Substitutions in a minibinder against a PAP2 family phosphatase

The target, a PAP2 family phosphatase from Actinomycetota, or possibly one domain of it: MDLELLRLLRTRGHWPPLERAVRVYAHAGENGLLWHGVAALGLVLDRSRRPIYLRAMRVVVVALIANTAVKQVVRRARPVLGDDLPPLVATLSGRSYPSAHAATSFAAAGALGRALPSPPLYAAAGAMALSRPYLGVHYPSDVAAGAFLGRALERLM

The starting design, a three-helix minibinder of 63 residues: SPAADARRRAEEIIRANIALDEEHGEYGPQYDFVRAKYEELRAHPERAELVLMMLQLHGDMAQ

Modelled complex:
């Protein structure tokens, strides 16, 4: 199931302009950068809700740290689909579980949803999460676990 | 030796990351970090184990 779905996502809907767009979007999600950007804009443009945006930045940082800690314990290897399906982005570490992109994005969607409309936030978080199997660097289960971790951390904070 | 193994592994990670970014012309936010670690590894080969650890931790956090 996990590998079959990954292979489907890595082989369907791929043409070079979309692959490039997905790579660019995914790069913005590294270290939760996109979400810190949204929160920073909120701090400047929506001053009455500044505590929500500050909390969102804290929640993203906590998700990043917690996700990294789980990677050190679980140590799941990233997928290898064969020479004909290389990853479409570089990774510095082979630790796959859970996905940092998913964890930070779903934590951010939950936190920012207290100030901004939730449907577009979760759409953006879902797209960020799905970008990882699309690019061949995470199993779908890594992404699901990350999303769960991020949402759980946001609810507890 | 462990240091030689770490140096080789770190160079593989660095080369793969730079090559992929150059192939696509799309430099990710890690590019400057990777280049800095490459320069550190060349200037201070005795730090190979630390450089490898830092590359992997940075990758764990970012992705």
């Amino acid at each position: 199931m996990d590998l079959e779905l990954l292979r489907l996502l890595r082989t369907r809907g791929h043409w070079p302009p979309l692959e490039r767009a997905v790579r660019v979007y995914a790069h913005a999600g590294e270290n939760g950068l996109l979400w810190h950007g949204v929160a920073a804009l909120g701090l400047v443009l929506d001053r009455s809700r500044r505590p929500i945006y500050l909390r969102a930045m804290r929640v993203v940082v906590v998700a990043l740290i917690a996700n990294t800690a789980v990677k050190q314990v679980v140590r799941r290897a990233r997928p290898v689909l064969g020479d004909d399906l290389p990853p479409l982005v570089a990774t510095l570490s082979g630790r796959s579980y859970p996905s940092a992109h998913a964890a930070t994005s779903f934590a951010a969607a939950g936190a920012l949803g207290r100030a901004l409309p939730s449907p577009p936030l979760y759409a953006a978080a879902g797209a960020m999460a799905l970008s990882r199997p699309y690019l061949g660097v995470h199993y779908p289960s890594d992404v699901a676990a990350g999303a769960f971790l991020g949402r759980a951390l946001e609810r507890l904070m | 030796s462990p240091a030689a193994d770490a140096r080789r592994r770190a160079e593989e990670i660095i080369r793969a990351n730079i090559a992929l970014d150059e192939e696509h012309g799309e430099y990710g936010p890690q590019y400057d970090f990777v280049r800095a670690k490459y320069e550190e590894l060349r200037a201070h080969p005795e730090r190979a184990e630390l450089v490898l650890m830092m590359l992997q931790l940075h990758g764990d956090m970012a992705q």

The site combined a target loop, running from P87 to R95, with neighbouring helices. The loop's L92 lay against binder residues I13, N17, Q30, F33, V34 and H58. To one side, binder E26 formed salt bridges with target R20 and R23. At the binder's C-terminal end, D60 paired with target R95, M61 rested on target T68, and Q63 reached target K71, H101 and H138.

All structures and binding effects described here were computed, not measured, and however plausible, they remain predictions. Each mutant was made from the best design so far, called the incumbent, and compared with it.

1. The first substitution was L to K at position 20, and predicted binding held about level. In the first helix, leucine had leaned on target V89 and A90. Lysine kept those contacts, presumably through its long hydrocarbon stem, and added a hydrogen bond to the backbone of target P87. This brought no clear advantage, and the starting design remained the incumbent.

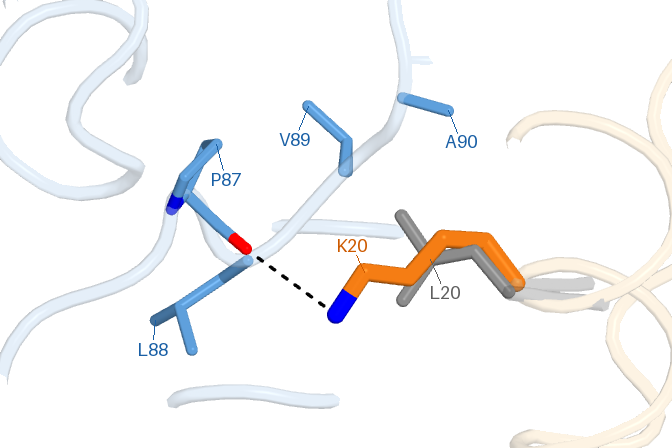
L to K at position 20, with the old side chain gray, the new one orange, and target P87, L88, V89 and A90 blue. Each close-up shows one of several predicted models, with close polar atoms joined by dashes; the text follows the consensus of the predictions, so the two can differ.

2. For D to S at position 60, M to W at 61 and Q to A at 63, the predicted binding outlook was strongly negative. The mutant could not be placed reliably on the target and was dropped. Losing the charge that paired with target R95, adding bulk beside target T68 and shortening the terminal side chain could each have contributed.

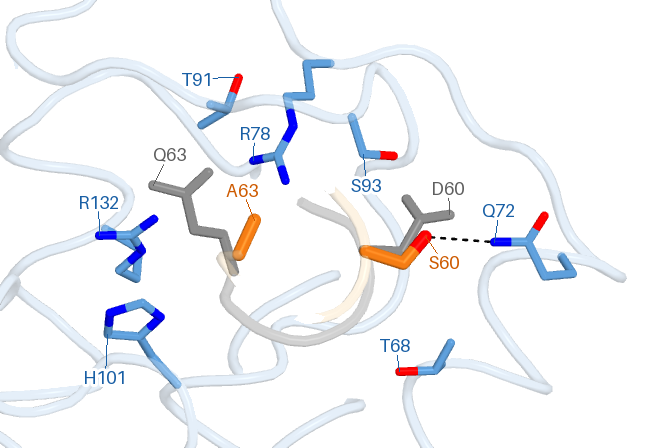
Q to A at position 63 and D to S at 60, with target residues including Q72, T91, S93 and H101.

3. In the mutant with L to W at position 20, P to A at 29 and F to V at 33, modelled recognition of the target roughly equalled the incumbent's. Tryptophan extended the loop contact to target L88, while the smaller residues in the second helix lost touch with target H27, E30 and L92. Gains and losses may have cancelled, and none of the substitutions was kept.

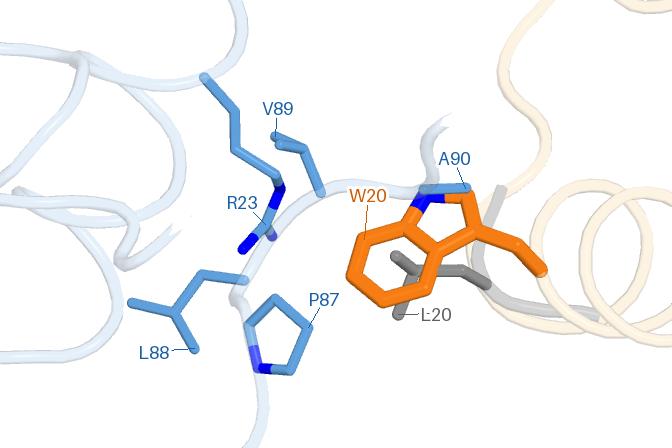
L to W at position 20, with target R23 and P87 through A90.

4. Changing E to K at position 26 and Q to N at 30 weakened predicted binding. Binder N30 still touched target L92, but K26, in a binder loop, found no lasting partner in place of the salt bridges to target R20 and R23. Reversing the charge beside those arginines was a plausible cause, though the substitutions were not separated. Both were discarded.

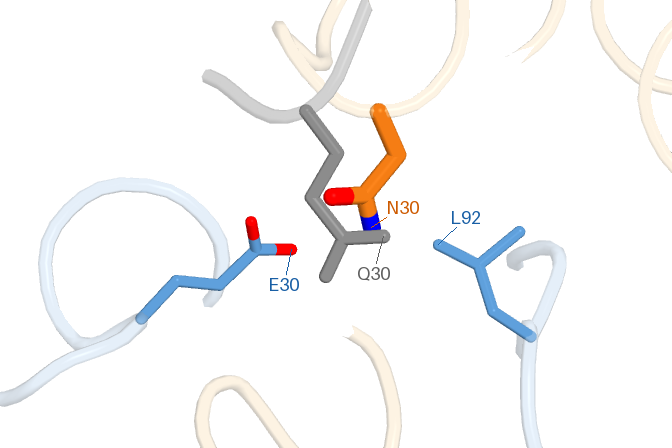
Q to N at binder position 30, with target E30 and L92.

5. Next came L to S at position 20 with Q to N at 30, and computed binding stayed about the same. Serine only grazed target V89 and A90, whereas binder N30 gained hydrogen bonds to target E30 and N31. New polar contacts may have offset the loss of hydrophobic surface. The starting design stayed in place.

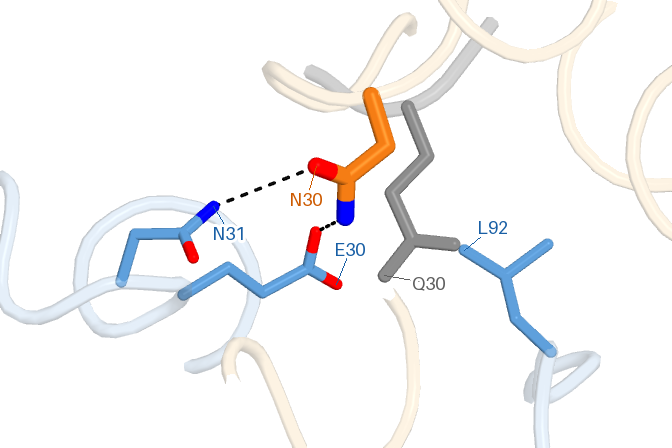
Q to N at binder position 30, with target E30, N31 and L92.

6. With N to L at position 17, L to H at 55 and Q to E at 63, the binding forecast was far worse. No dependable bound arrangement emerged, and the mutant was set aside. Leucine could not supply asparagine's hydrogen bond to the backbone of target T91. Binder L55 had scarcely met the target, so histidine there might have disturbed the binder's own fold. The terminal glutamate's share was unknown.

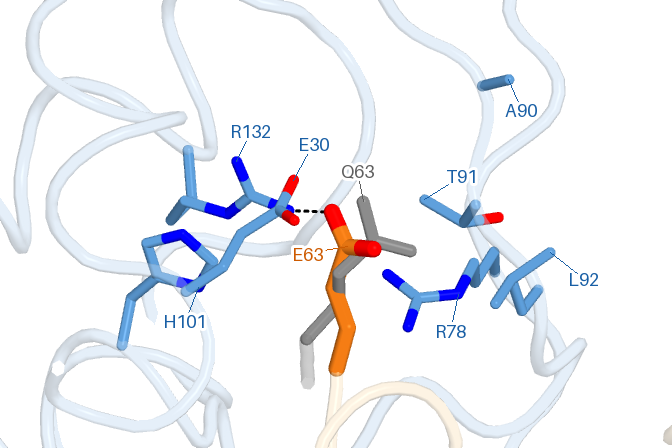
Q to E at position 63, with target residues including R78, H101 and R132.

7. In the mutant with N to D at position 17, predicted recognition improved over the incumbent's. Aspartate, nearly identical in shape, stayed against target A90 and L92 but lost the hydrogen bond to the T91 backbone. The contacts did not explain the gain, although a negative charge may have suited this arginine-rich site. The mutant became the incumbent.

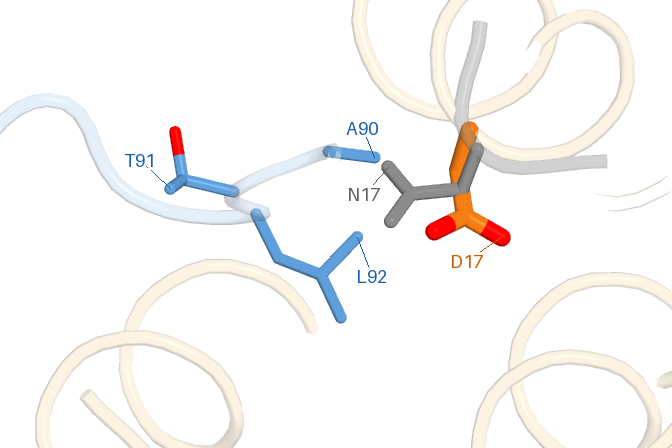
N to D at position 17, with target A90, T91 and L92.

8. Changing L to S at position 20 and Q to D at 63 improved predicted binding. Serine made only a glancing contact with target A90. The terminal aspartate formed salt bridges with target K71, R78 and R132, and hydrogen bonds with target S99, H101, H138 and the backbone of A100 and H101. Such a pocket of positive charges and hydrogen-bond donors suits a carboxylate, so D63 seemed the likelier contributor, though it was not tested alone. Both substitutions were carried forward.

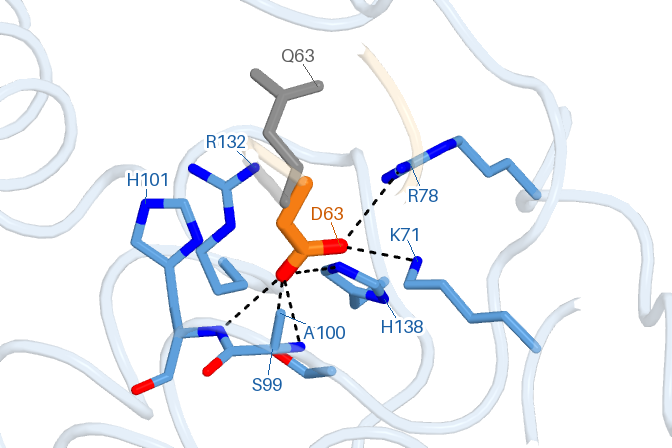
Q to D at position 63, with target K71, R78, S99, A100, H101, R132 and H138.

9. The next mutant paired I to K at position 13 with Q to E at 56, and modelled binding worsened sharply. Lysine traded hydrophobic contact with target L92 for a hydrogen bond to its backbone. Binder H58 also left that leucine, and binder H24 shifted from target R23 to the target loop. A new salt bridge from binder E56 to target R95 did not rescue the pair, which was rejected.

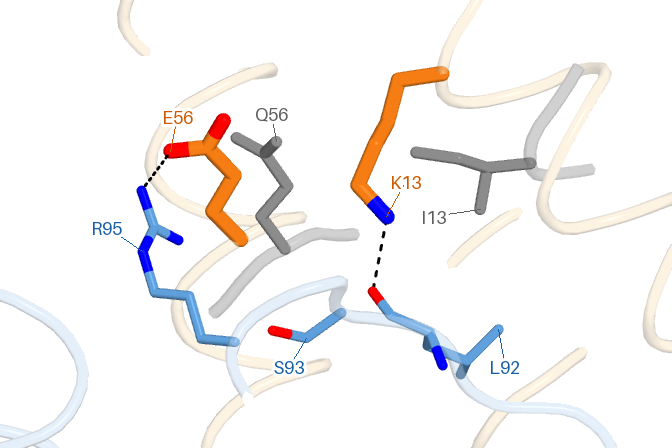
Q to E at position 56 and I to K at 13, with target L92, S93 and R95.

10. For Q to N at position 30 alone, the computed binding outlook was negative. Asparagine stayed against target L92 and hydrogen-bonded to target E30. Nearby, binder E26 gained a salt bridge to target R20 but lost its packing against target H27. These mixed changes gave no clear reason for the decline, and the incumbent kept its glutamine.

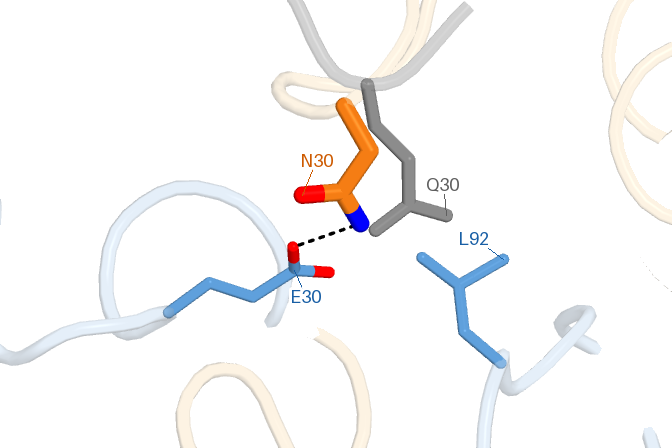
Q to N at binder position 30, beside target E30 and L92.

11. In the mutant carrying only I to K at position 13, predicted recognition was far poorer than the incumbent's. As in mutant 9, lysine bonded to the backbone of target L92, binder H58 lost that leucine, and binder H24 left target R23. Lysine alone was therefore enough to do the damage in this background, perhaps by leaving target L92 with too little hydrophobic cover. It was not adopted.

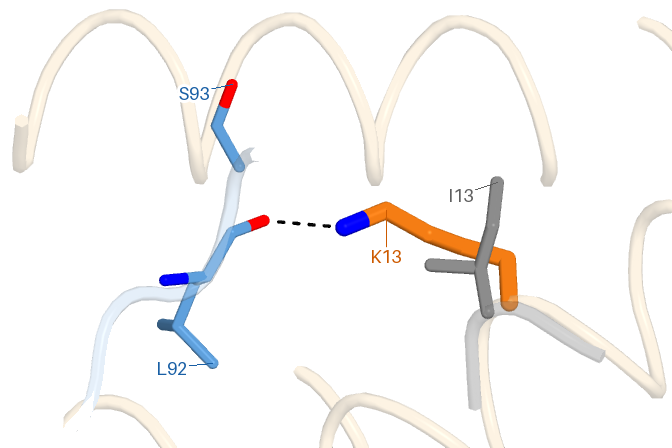
I to K at position 13, with target L92 and S93 and the old binder overlaid on the new pose.

12. Changing I to M at position 13 and D to L at 60 greatly weakened predicted binding. The mutant's placement on the target was too uncertain to read contacts from. Leucine could replace neither aspartate's salt bridge to target R95 nor its hydrogen bond to target S93, but methionine beside target L92 might also have been costly. The incumbent stood.

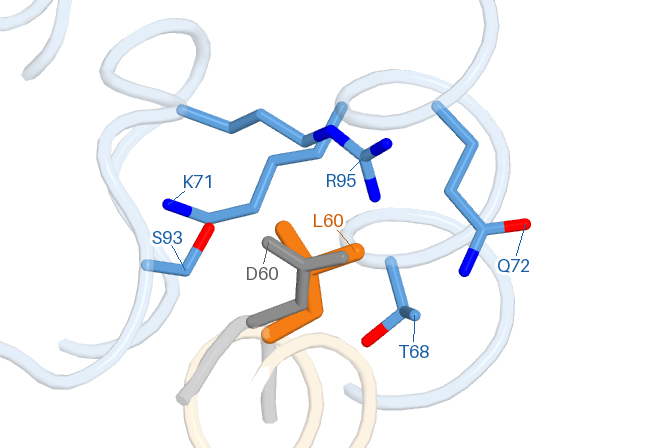
D to L at position 60, overlaid on the earlier design's pose, with target residues including K71, S93 and R95.

13. Then came M to N at position 61 with A to S at 62, and computed binding fell steeply. Methionine had lain across target L64 and T68, where asparagine offered only a hydrogen bond to T68. Serine loosened the contact with target E30, and binder E26 lost hold of target H27. The end of the third helix appeared to need nonpolar surface, and neither substitution was retained.

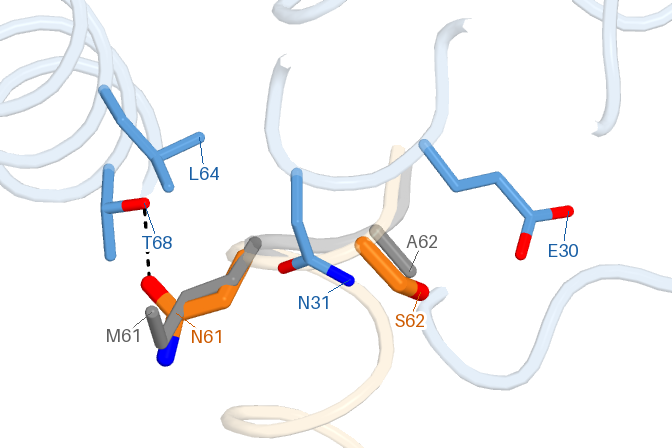
M to N at position 61 and A to S at 62, with target E30, N31, L64 and T68.

14. For V to M at position 34, the expected effect on binding was strongly negative. Methionine still met target L92, but binder Q30 no longer did, and binder E26 stopped resting against target H27. The longer side chain may have crowded a space that valine fitted, displacing its neighbours. Valine stayed.

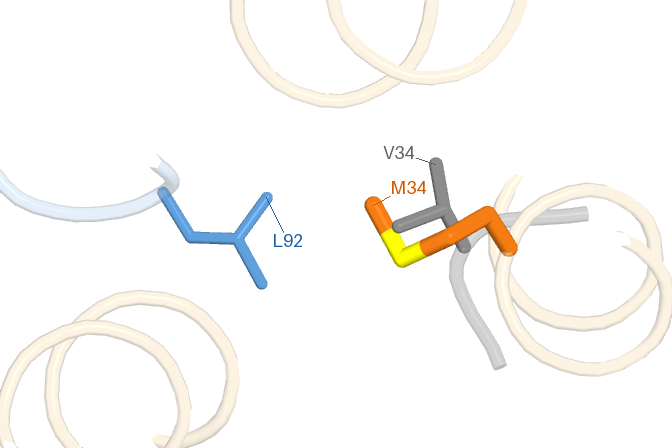
V to M at position 34, with target L92.

15. In the mutant with I to K at position 13, D to L at 21 and L to I at 57, modelled recognition improved over the incumbent's. Lysine again bonded to the backbone of target L92. Where D21 had lacked a stable contact, L21 settled against target A90 and L92, and binder S20 gained a hydrogen bond to the backbone of target T91. Binder I57 remained peripheral, and binder V34 lost contact with target L92. The new leucine may have restored the hydrophobic cover that lysine removed, though no mutant isolated it. All three substitutions were carried forward.

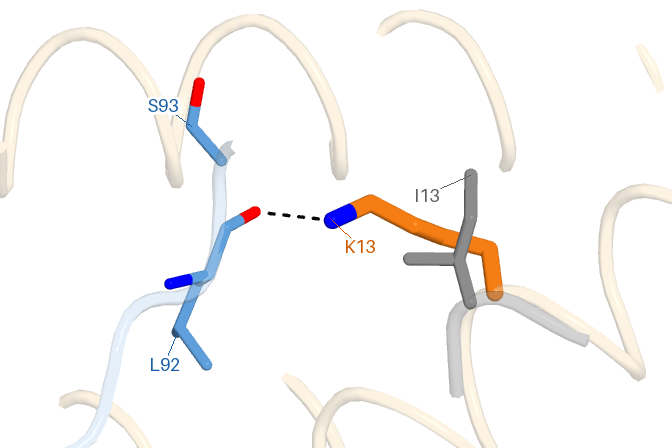
I to K at position 13 near target L92 and S93, with the old binder superimposed on the new pose.

16. Changing Q to N at position 30 on this incumbent improved predicted binding. Both amides hydrogen-bonded to target E30 and touched target L92, so the contacts did not explain the difference. The same substitution had been harmful in mutant 10, suggesting that the preferred length depended on the other residues around that leucine. This mutant became the incumbent.

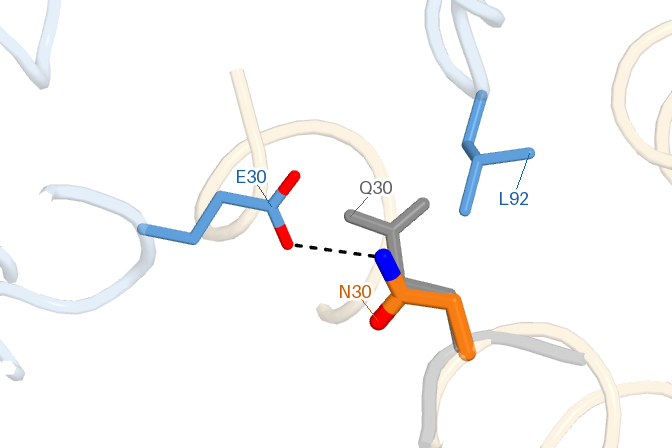
Q to N at binder position 30, shown with target E30 and L92.

17. The substitution here was A to Y at position 6, and predicted binding was essentially unchanged. Neither residue, early in the first helix, made a persistent contact with the target, so the ring apparently had nothing to engage. Alanine was retained.

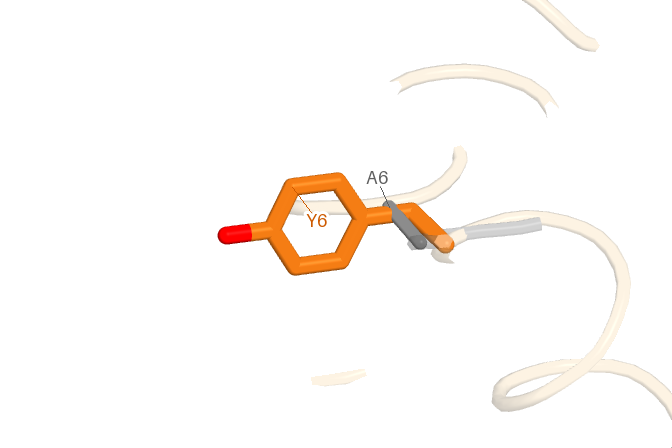
A to Y at position 6, with no target residue near enough to be drawn.

The best design overall was mutant 16, predicted to bind far better than the start. It carried I to K at position 13, N to D at 17, L to S at 20, D to L at 21, Q to N at 30, L to I at 57 and Q to D at 63, and its interface was modelled with confidence.

Its sequence: SPAADARRRAEEKIRADIASLEEHGEYGPNYDFVRAKYEELRAHPERAELVLMMLQIHGDMAD

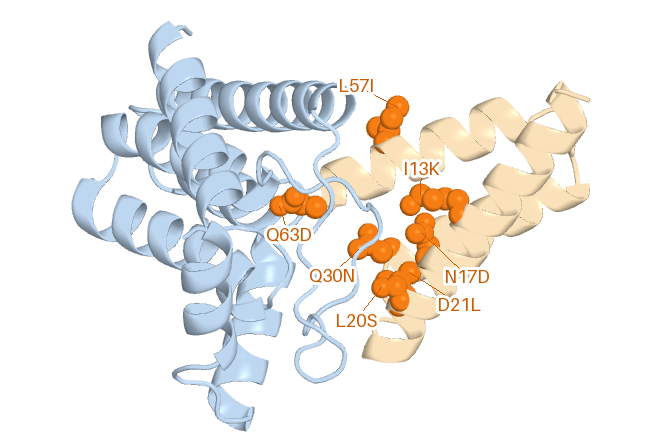
The final complex, with the target pale blue, the binder pale orange, and side chains that differ from the start as orange spheres.

The predictions favored acidic side chains facing the target's basic ones: a terminal D63 in the pocket of target K71, R78 and R132, D60 beside target R95, and E26 beside target R23. They also favored a flexible nonpolar residue, M61, against target L64 and T68. Around target A90 through L92, the preferred binder combined a hydrophobic L21 with short polar residues at 17, 20 and 30, while its K13, S20 and H24 bonded to the target loop's backbone.

The predictions disfavored mutants that removed the charge at binder position 60, reversed it at 26, or made 61 and 62 polar, although each involved several substitutions. Methionine at 34 was strongly disfavored on its own, as was lysine at 13 without the accompanying changes at 21 and 57. Because the results at positions 13 and 30 shifted with the background, the predictions favored choosing the binder residues around target L92 as a group.